User: The target is a flavodoxin-like domain-containing protein from Ancylostomatidae: MGAQGDFVILYGSHTGQAESIAKLIKERAEIVGLQPRLYTLDENEKQFHLEKEPFAVIVVSSTGDGDAPENAARFVRRLMRKSLKRNLLEDLDYALLGLGDSNYSTFQGVPKKIDTQLKYLGATPIIETGHADDQVGLVTE
The starting nanobody, numbered sequentially along its chain, is: QVQLVESGGGLVQAGGSLRLSCAASGSISGMIFLGWYRQAPGKQRELVAAILLTTLKAYADSVKGRFTLSRDNAKNTVYLQMNSLKPEDTAVYYCNVLGGNSYWGQGTQVTVSS

Structure prediction before any mutation:
């Protein structure tokens, strides 16, 4: 964990579900004495800098089409740039909770894209990517 | 959907021990928050113990050193070991798990007689 509860909660929400979960995580962290900051993913490079964060909790959904939500689209586009250094996020630990249709697997859609690219850029996941268990053989939680 | 079933409550003498279990119908290994709350009559529900972000354990000051929270991911179960129980610990204890949604159990009554 980051020092003294300094971590960021980041969300990308199409229907409000990821936002609601992110806010609930913040509330639960506050009850246990932590003071996380809460942003949309698209506020990266504006209100926070992901490469400077020791720990991030990321709650993100795909749309039904597999596209990024509007408040995460800039983040995903910039995260996927080929010019980024492989060690850009080497100091980042993260927890990613992917939301989506219960019939989809975690290796598809925006949560999977983000998870894969964060690891490629050197970040360390501290949990398995979370989905509600909904498909035989396709979801690891 | 995750369903939670608490068990292990009951009547115990002060100084005694109980172990609460919270069995989940699905995987808990990726859950962001796993915790126990309690609510005594006429009081607000309060956090007793939690695992946040899979590794950060926290306890209410009133139970530190007496209660131990643990989990068994293989059994999808969260435990609360309660030792040195006091009458003030009398309450309904609720399991709460946060992942893709917030899930609550039905509660289990713990009564500590003096």
């Amino acid at each position: 964990m980051g020092a003294q509860g300094d971590f960021v909660i980041l969300y990308g929400s199409h229907t409000g579900q990821a936002e609601s979960i992110a806010k609930l995580i913040k509330e639960r962290a506050e009850i246990v004495g932590l003071q996380p900051r809460l942003y949309t993913l698209d506020e990266n490079e504006k209100q926070f800098h992901l490469e400077k964060e020791p720990f991030a909790v990321i709650v993100v959904s795909s749309t039904g089409d597999g596209d990024a939500p509007e408040n995460a689209a800039r983040f995903v586009r910039r995260l996927m740039r080929k010019s980024l250094k492989r060690n850009l996020l080497e100091d980042l630990d993260y927890a990613l909770l992917g939301l989506g249709d219960s019939n989809y697997s975690t290796f598809q859609g925006v949560p999977k894209k983000i998870d894969t690219q964060l690891k490629y850029l050197g970040a360390t996941p501290i949990i398995e990517t979370g989905h509600a268990d909904d498909q035989v053989g396709l979801v690891t939680e | 959907q995750v369903q939670l079933v608490e068990s292990g409550g009951g009547l115990v003498q002060a100084g005694g021990s109980l172990r609460l279990s919270c069995a989940a119908s699905g995987s808990i290994s990726g859950m962001i928050f796993l915790g126990w709350y309690r609510q005594a009559p006429g009081k607000q529900r309060e956090l007793v113990a939690a695992i946040l972000l899979t590794t950060l354990k926290a306890y209410a000051d009133s139970v530190k050193g007496r209660f131990t929270l643990s989990r068994d991911n293989a059994k999808n179960t969260v435990y609360l070991q309660m030792n040195s129980l006091k009458p003030e610990d009398t309450a309904v204890y609720y399991c709460n798990v946060l992942g893709g949604n917030s899930y609550w159990g039905q509660g289990t009554q713990v009564t500590v007689s003096s």

Expert: All structures and outcomes here come from prediction, not from measurement.

User: What does N96E in the binder's CDR3 do?

Expert: It is expected to make little difference, so the parent stays. The hydrogen bond from N96 to R28, on a target helix, becomes a salt bridge, and the pose shifts so that binder I32 meets target L97. The charges are complementary, but bring no clear gain alone.

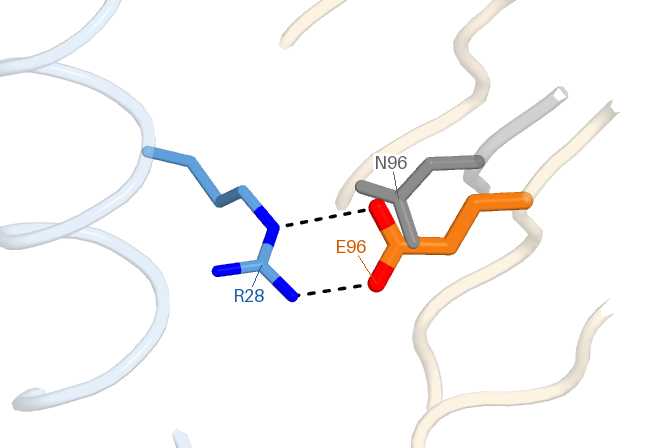
N96E beside target R28, with the old side chain gray, the new one orange and the target blue. Dashes in these pictures mark polar contacts in a single prediction; the discussion ignores those that don't recur across predictions.

User: What about S27T/F33L in CDR1 with S102G in CDR3?

Expert: This mutant is expected to hurt badly, and has no reliable pose. In the parent, F33 lies against target R28, S102 grazes target L24 and S27 has no lasting contact. Losing an aromatic face beside the arginine may matter, though F33L is not isolated.

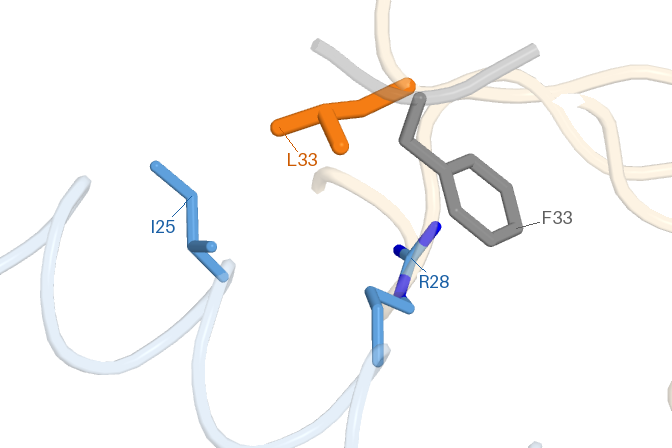
F33L laid onto the parent's pose, near target I25 and R28.

User: And F33D/L53Y/G100V, which spans all three CDRs?

Expert: It should hurt greatly. The parent's L53 rests on target F7 and F55, while G100 skims target I21, L97 and L99. Aspartate could in principle pair with target R28, but it gives up the ring of F33. With the pose uncertain, the cause remains open.

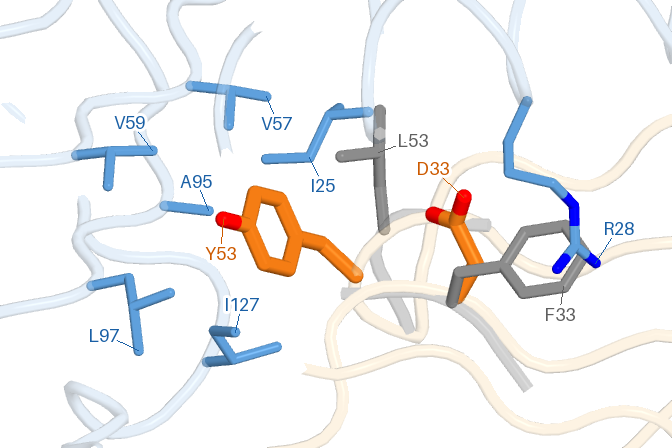
L53Y and F33D with target residues including R28, V57 and A95.

User: How does G30K/F33Q/L53N fare?

Expert: It is expected to hurt severely, and no dependable pose emerges. Polar amides replace the binder's hydrophobic F33 and L53, plausibly weakening their packing. Lysine also adds bulk in CDR1, where G30 only brushes target I127 and E128.

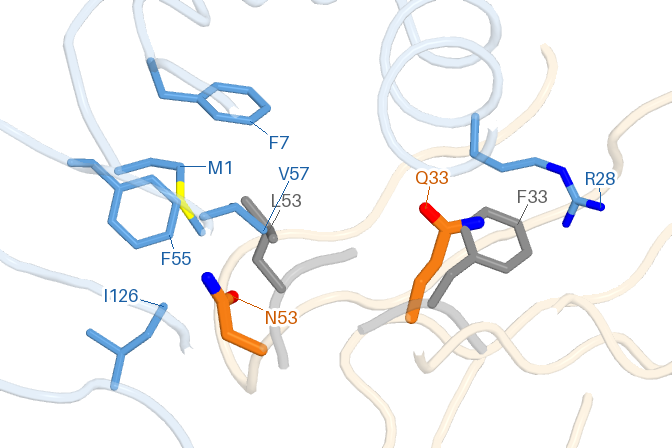
L53N and F33Q laid onto the parent's pose, near target F7, R28 and F55.

User: What happens with N96K/G100L in CDR3?

Expert: The pair is expected to hurt a great deal, leaving the pose unresolved. Lysine puts a positive charge where N96 hydrogen-bonds to target R28, so repulsion is plausible. Leucine may also restrict the loop at G100, and the effects cannot be separated.

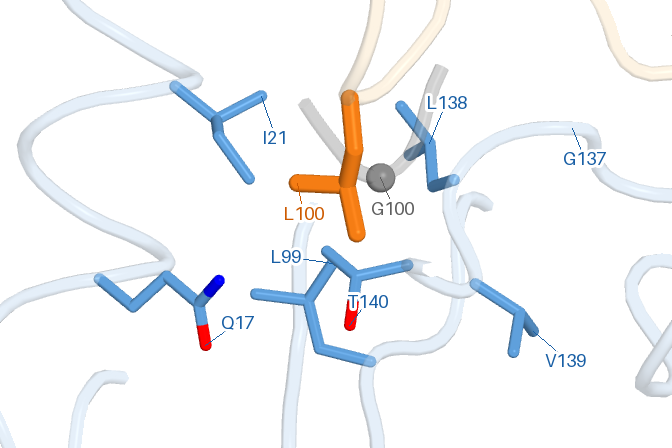
G100L with target residues including I21, L99 and V139.

User: What of L52Y/L53Y/T55V, all in CDR2?

Expert: Together they should hurt heavily. The parent's L52 sits against target A29 and V32, and T55 has no persistent partner. Adjacent tyrosines may be hard to accommodate, but without a trustworthy pose neither can be blamed individually.

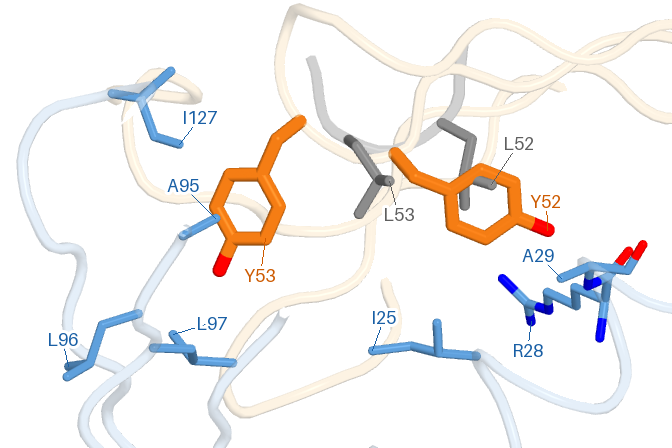
L52Y and L53Y with target residues including I25, A29 and L97.

User: And L52V/T54D in the same loop?

Expert: This is also expected to hurt badly, with no convincing pose. Valine has less reach than L52 toward target A29 and V32. Aspartate brings a charge where T54 grazes the target's hydrophobic I126 and I127. Either could be costly.

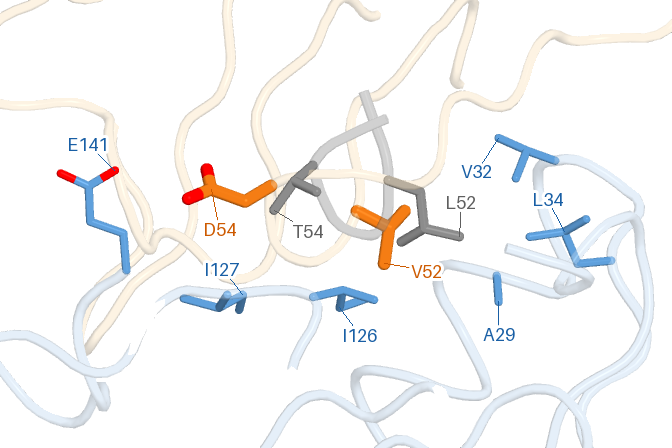
L52V and T54D near target A29, V32, I126 and I127.

User: What does I32F/L98V/S102L do?

Expert: It is expected to hurt, and its pose is uncertain. Binder I32 in CDR1 and L98 in CDR3 both contact target I25, with L98 also covering target L24. Enlarging one and shortening the other may spoil the fit to this helix, although S102L could contribute.

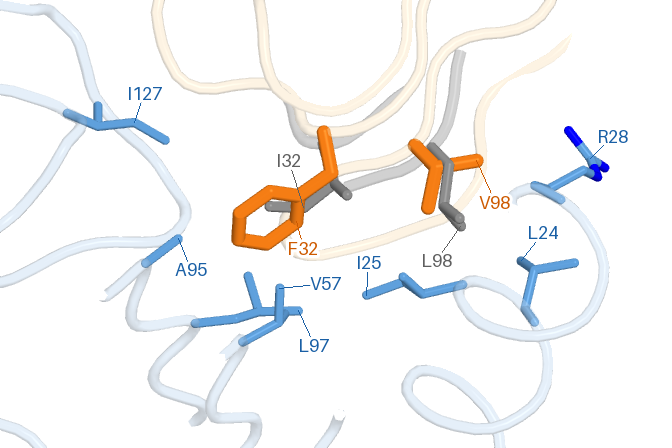
I32F and L98V with target residues including L24, I25 and R28.

User: How about I32P/L53F?

Expert: These should hurt too, and the complex cannot be placed reliably. Proline constrains the backbone where I32 meets target I25, while phenylalanine adds bulk where L53 meets target F7 and F55. The parent is still the starting design.

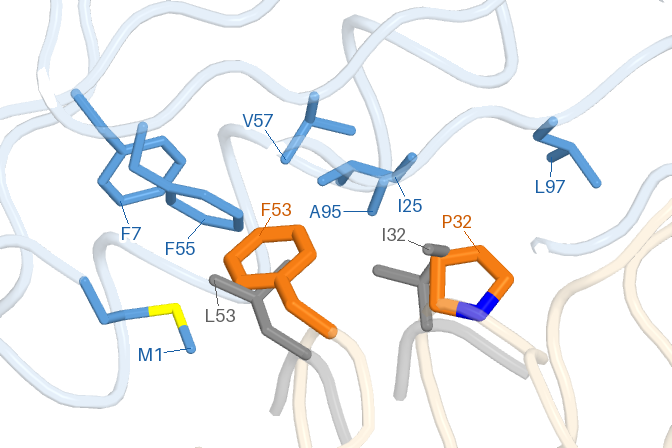
I32P and L53F near target F7, I25 and F55.

User: What comes of T55K/L56P in CDR2 with N96E?

Expert: The combination is expected to help, and becomes the parent. E96 both lies against target R28 and forms a salt bridge with it. K55 has no lasting contact, and P56 gives up the leucine's contact with target L34. As the pose shifts, binder L52 takes over target F7 from L53, and framework Y37 loses its hydrogen bond to target R28. Since N96E alone is neutral, the CDR2 substitutions seem to matter, perhaps by reshaping the loop.

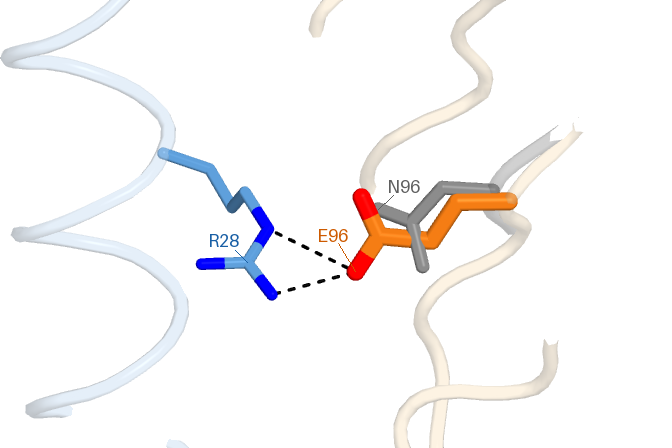
N96E, in this combined mutant, beside target R28.

User: What about F33Y/L53Y/G100L on that parent?

Expert: It is expected to hurt. Y33 stays on target R28, Y53 adds target A95 to the leucine's partners F55 and V57, and L100 reaches target L97 and L99. Binder P56 also meets target L34 in the shifted pose. These added contacts do not explain the loss.

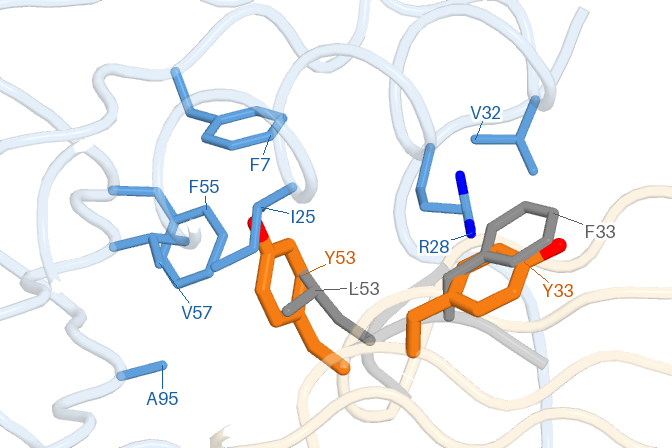
L53Y and F33Y with target residues including R28, F55, V57 and A95.

User: And L52Y by itself?

Expert: It should help, and is carried forward. L52 contacts target F7 and A29. With a shift in pose, tyrosine keeps those, extends to target I25, R28, V32 and L34, and hydrogen-bonds to the I25 backbone. The ring apparently fills space along the helix while its hydroxyl finds a partner. Its earlier poor showing may reflect the accompanying substitutions or the different parent.

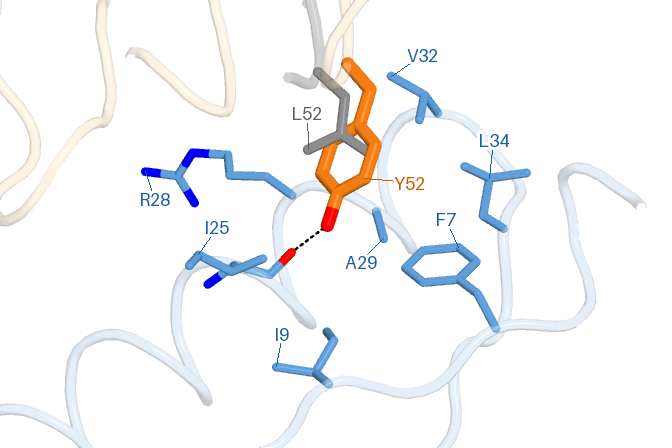
L52Y with target residues including F7, I25, A29, V32 and L34.

User: What does Y52L/L53V/T54N do?

Expert: It is expected to help, giving a new parent. L52 surrenders the tyrosine's hydrogen bond and wider reach, retaining target F7 and A29. However, V53 adds target I126 to its contact with F55, and N54 settles against both, where T54 only grazed the surface. The pose shifts, bringing binder K55 onto target F7 and F55. A better fit across CDR2 may outweigh the lost ring, though no substitution can be credited alone.

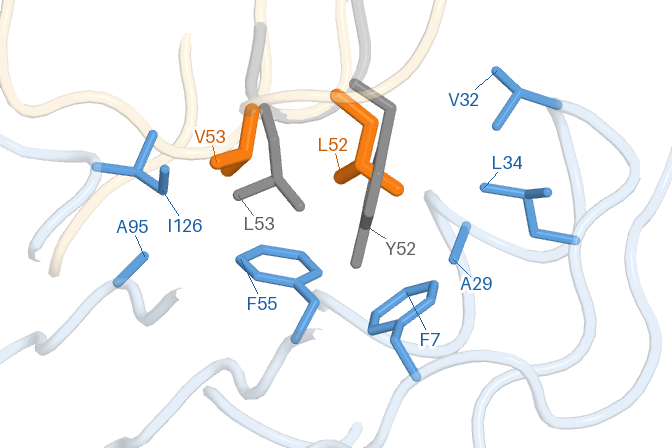
Y52L and L53V with target residues including F7, A29, F55 and I126.

User: How does S29A/F33I/V53L turn out?

Expert: It is expected to hurt considerably. Binder A29 grazes target I127 as serine does, I33 stays on target R28, and L53 keeps target F55 but trades I126 for I127. In the shifted pose, binder N54 leaves target F55, and K55 leaves target F7 and L34. Those losses may outweigh the gains, which include a hydrogen bond from N54 to the target's I126 backbone.

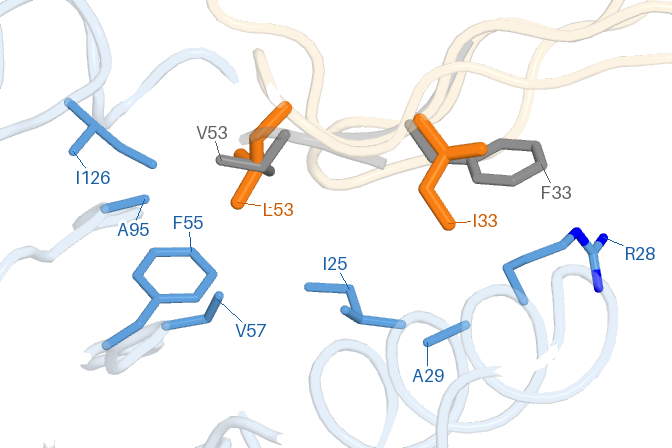
V53L and F33I with target residues including R28, F55 and I126.

User: What about N54Q/E96N?

Expert: This should hurt greatly. The pose moves, and the longer Q54 keeps target I126 but loses F55. N96 offers target R28 only a hydrogen bond in place of packing and a salt bridge. Either loss could matter, and N96E's earlier neutrality cautions against blaming the charge alone.

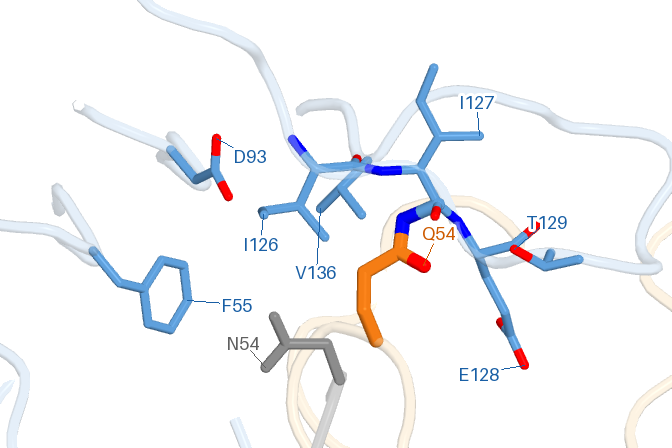
N54Q with target residues including F55, I126 and I127.

User: And M31Q in CDR1 with N101K in CDR3?

Expert: The pair is expected to help, and is kept. Q31 brushes target E128, whereas methionine has no regular partner, and K101 skims target I21 just as asparagine does. These light contacts explain little, so the benefit may come through the shifted pose. Binder V53 gains target A95 and K55 hydrogen-bonds to the target's D6 backbone, although binder I32 loses target L97.

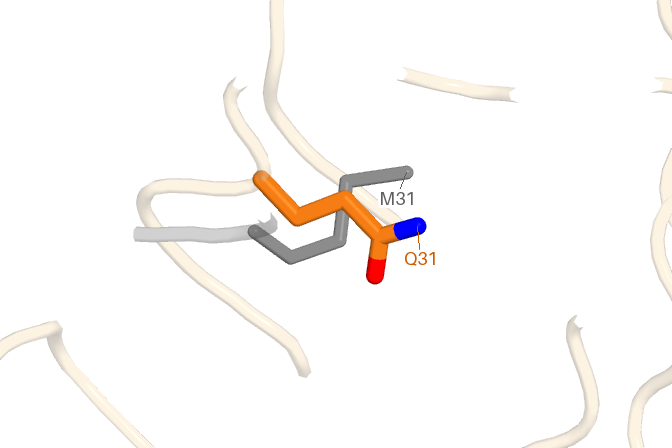
M31Q, with no target residue close enough to be drawn.

User: What does A58L/L98S do?

Expert: It is expected to hurt badly, with no credible pose, so the parent stays. In CDR2, the small A58 sits against target V32, where leucine may crowd the interface. Serine removes the hydrophobic cover that L98 gives target L24 and I25. Either or both could be responsible.

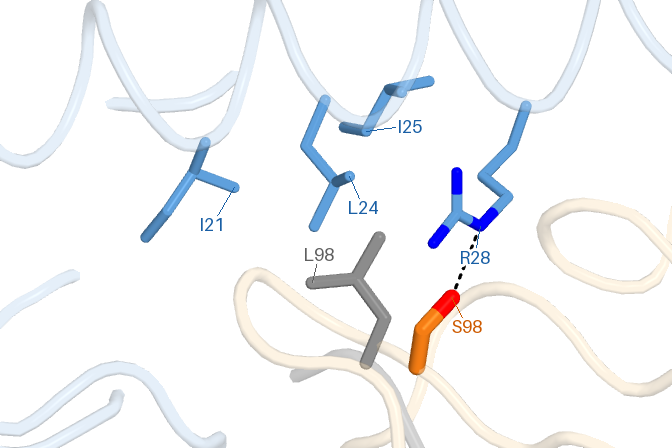
L98S near target I21, L24, I25 and R28.

User: Which design is best overall?

Expert: The best carries M31Q/L53V/T54N/T55K/L56P/N96E/N101K. It has a confident modelled interface and is predicted to be far better than the start.

Its sequence is: QVQLVESGGGLVQAGGSLRLSCAASGSISGQIFLGWYRQAPGKQRELVAAILVNKPKAYADSVKGRFTLSRDNAKNTVYLQMNSLKPEDTAVYYCEVLGGKSYWGQGTQVTVSS

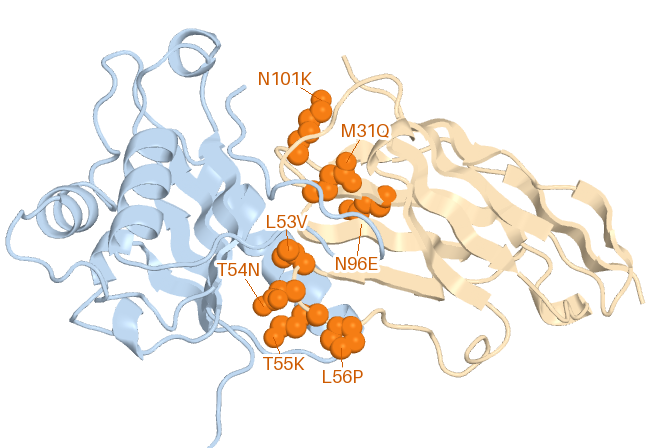
The final complex, with the target pale blue, the binder pale orange and side chains that differ from the start as orange spheres.

User: What does this target want from a binder?

Expert: The predictions favor hydrophobic cover along the target's helix, with binder I32 and L98 on I25, L98 on L24, framework L47 on I31 and a small A58 on V32. Target R28 is met by the binder's aromatic F33 and acidic E96, although that salt bridge alone brings no clear gain. Framework R71 forms another with target E128.

In CDR2, they favor leucine or tyrosine at 52 against target F7 and A29, a compact V53 against target A95 and I126, and N54 against target F55 and I126. Binder K55, next to P56, lays its long side chain over target F7, L34 and F55 and hydrogen-bonds to the D6 backbone.

Mutants that replace binder I32, F33 or L98, put an aromatic residue at 53 or a lysine at 96, or enlarge G100 all fare worse. Each carries several substitutions, so these are patterns to avoid with that doubt in mind. The predictions appear to reward the fit of whole loops more than added contacts alone.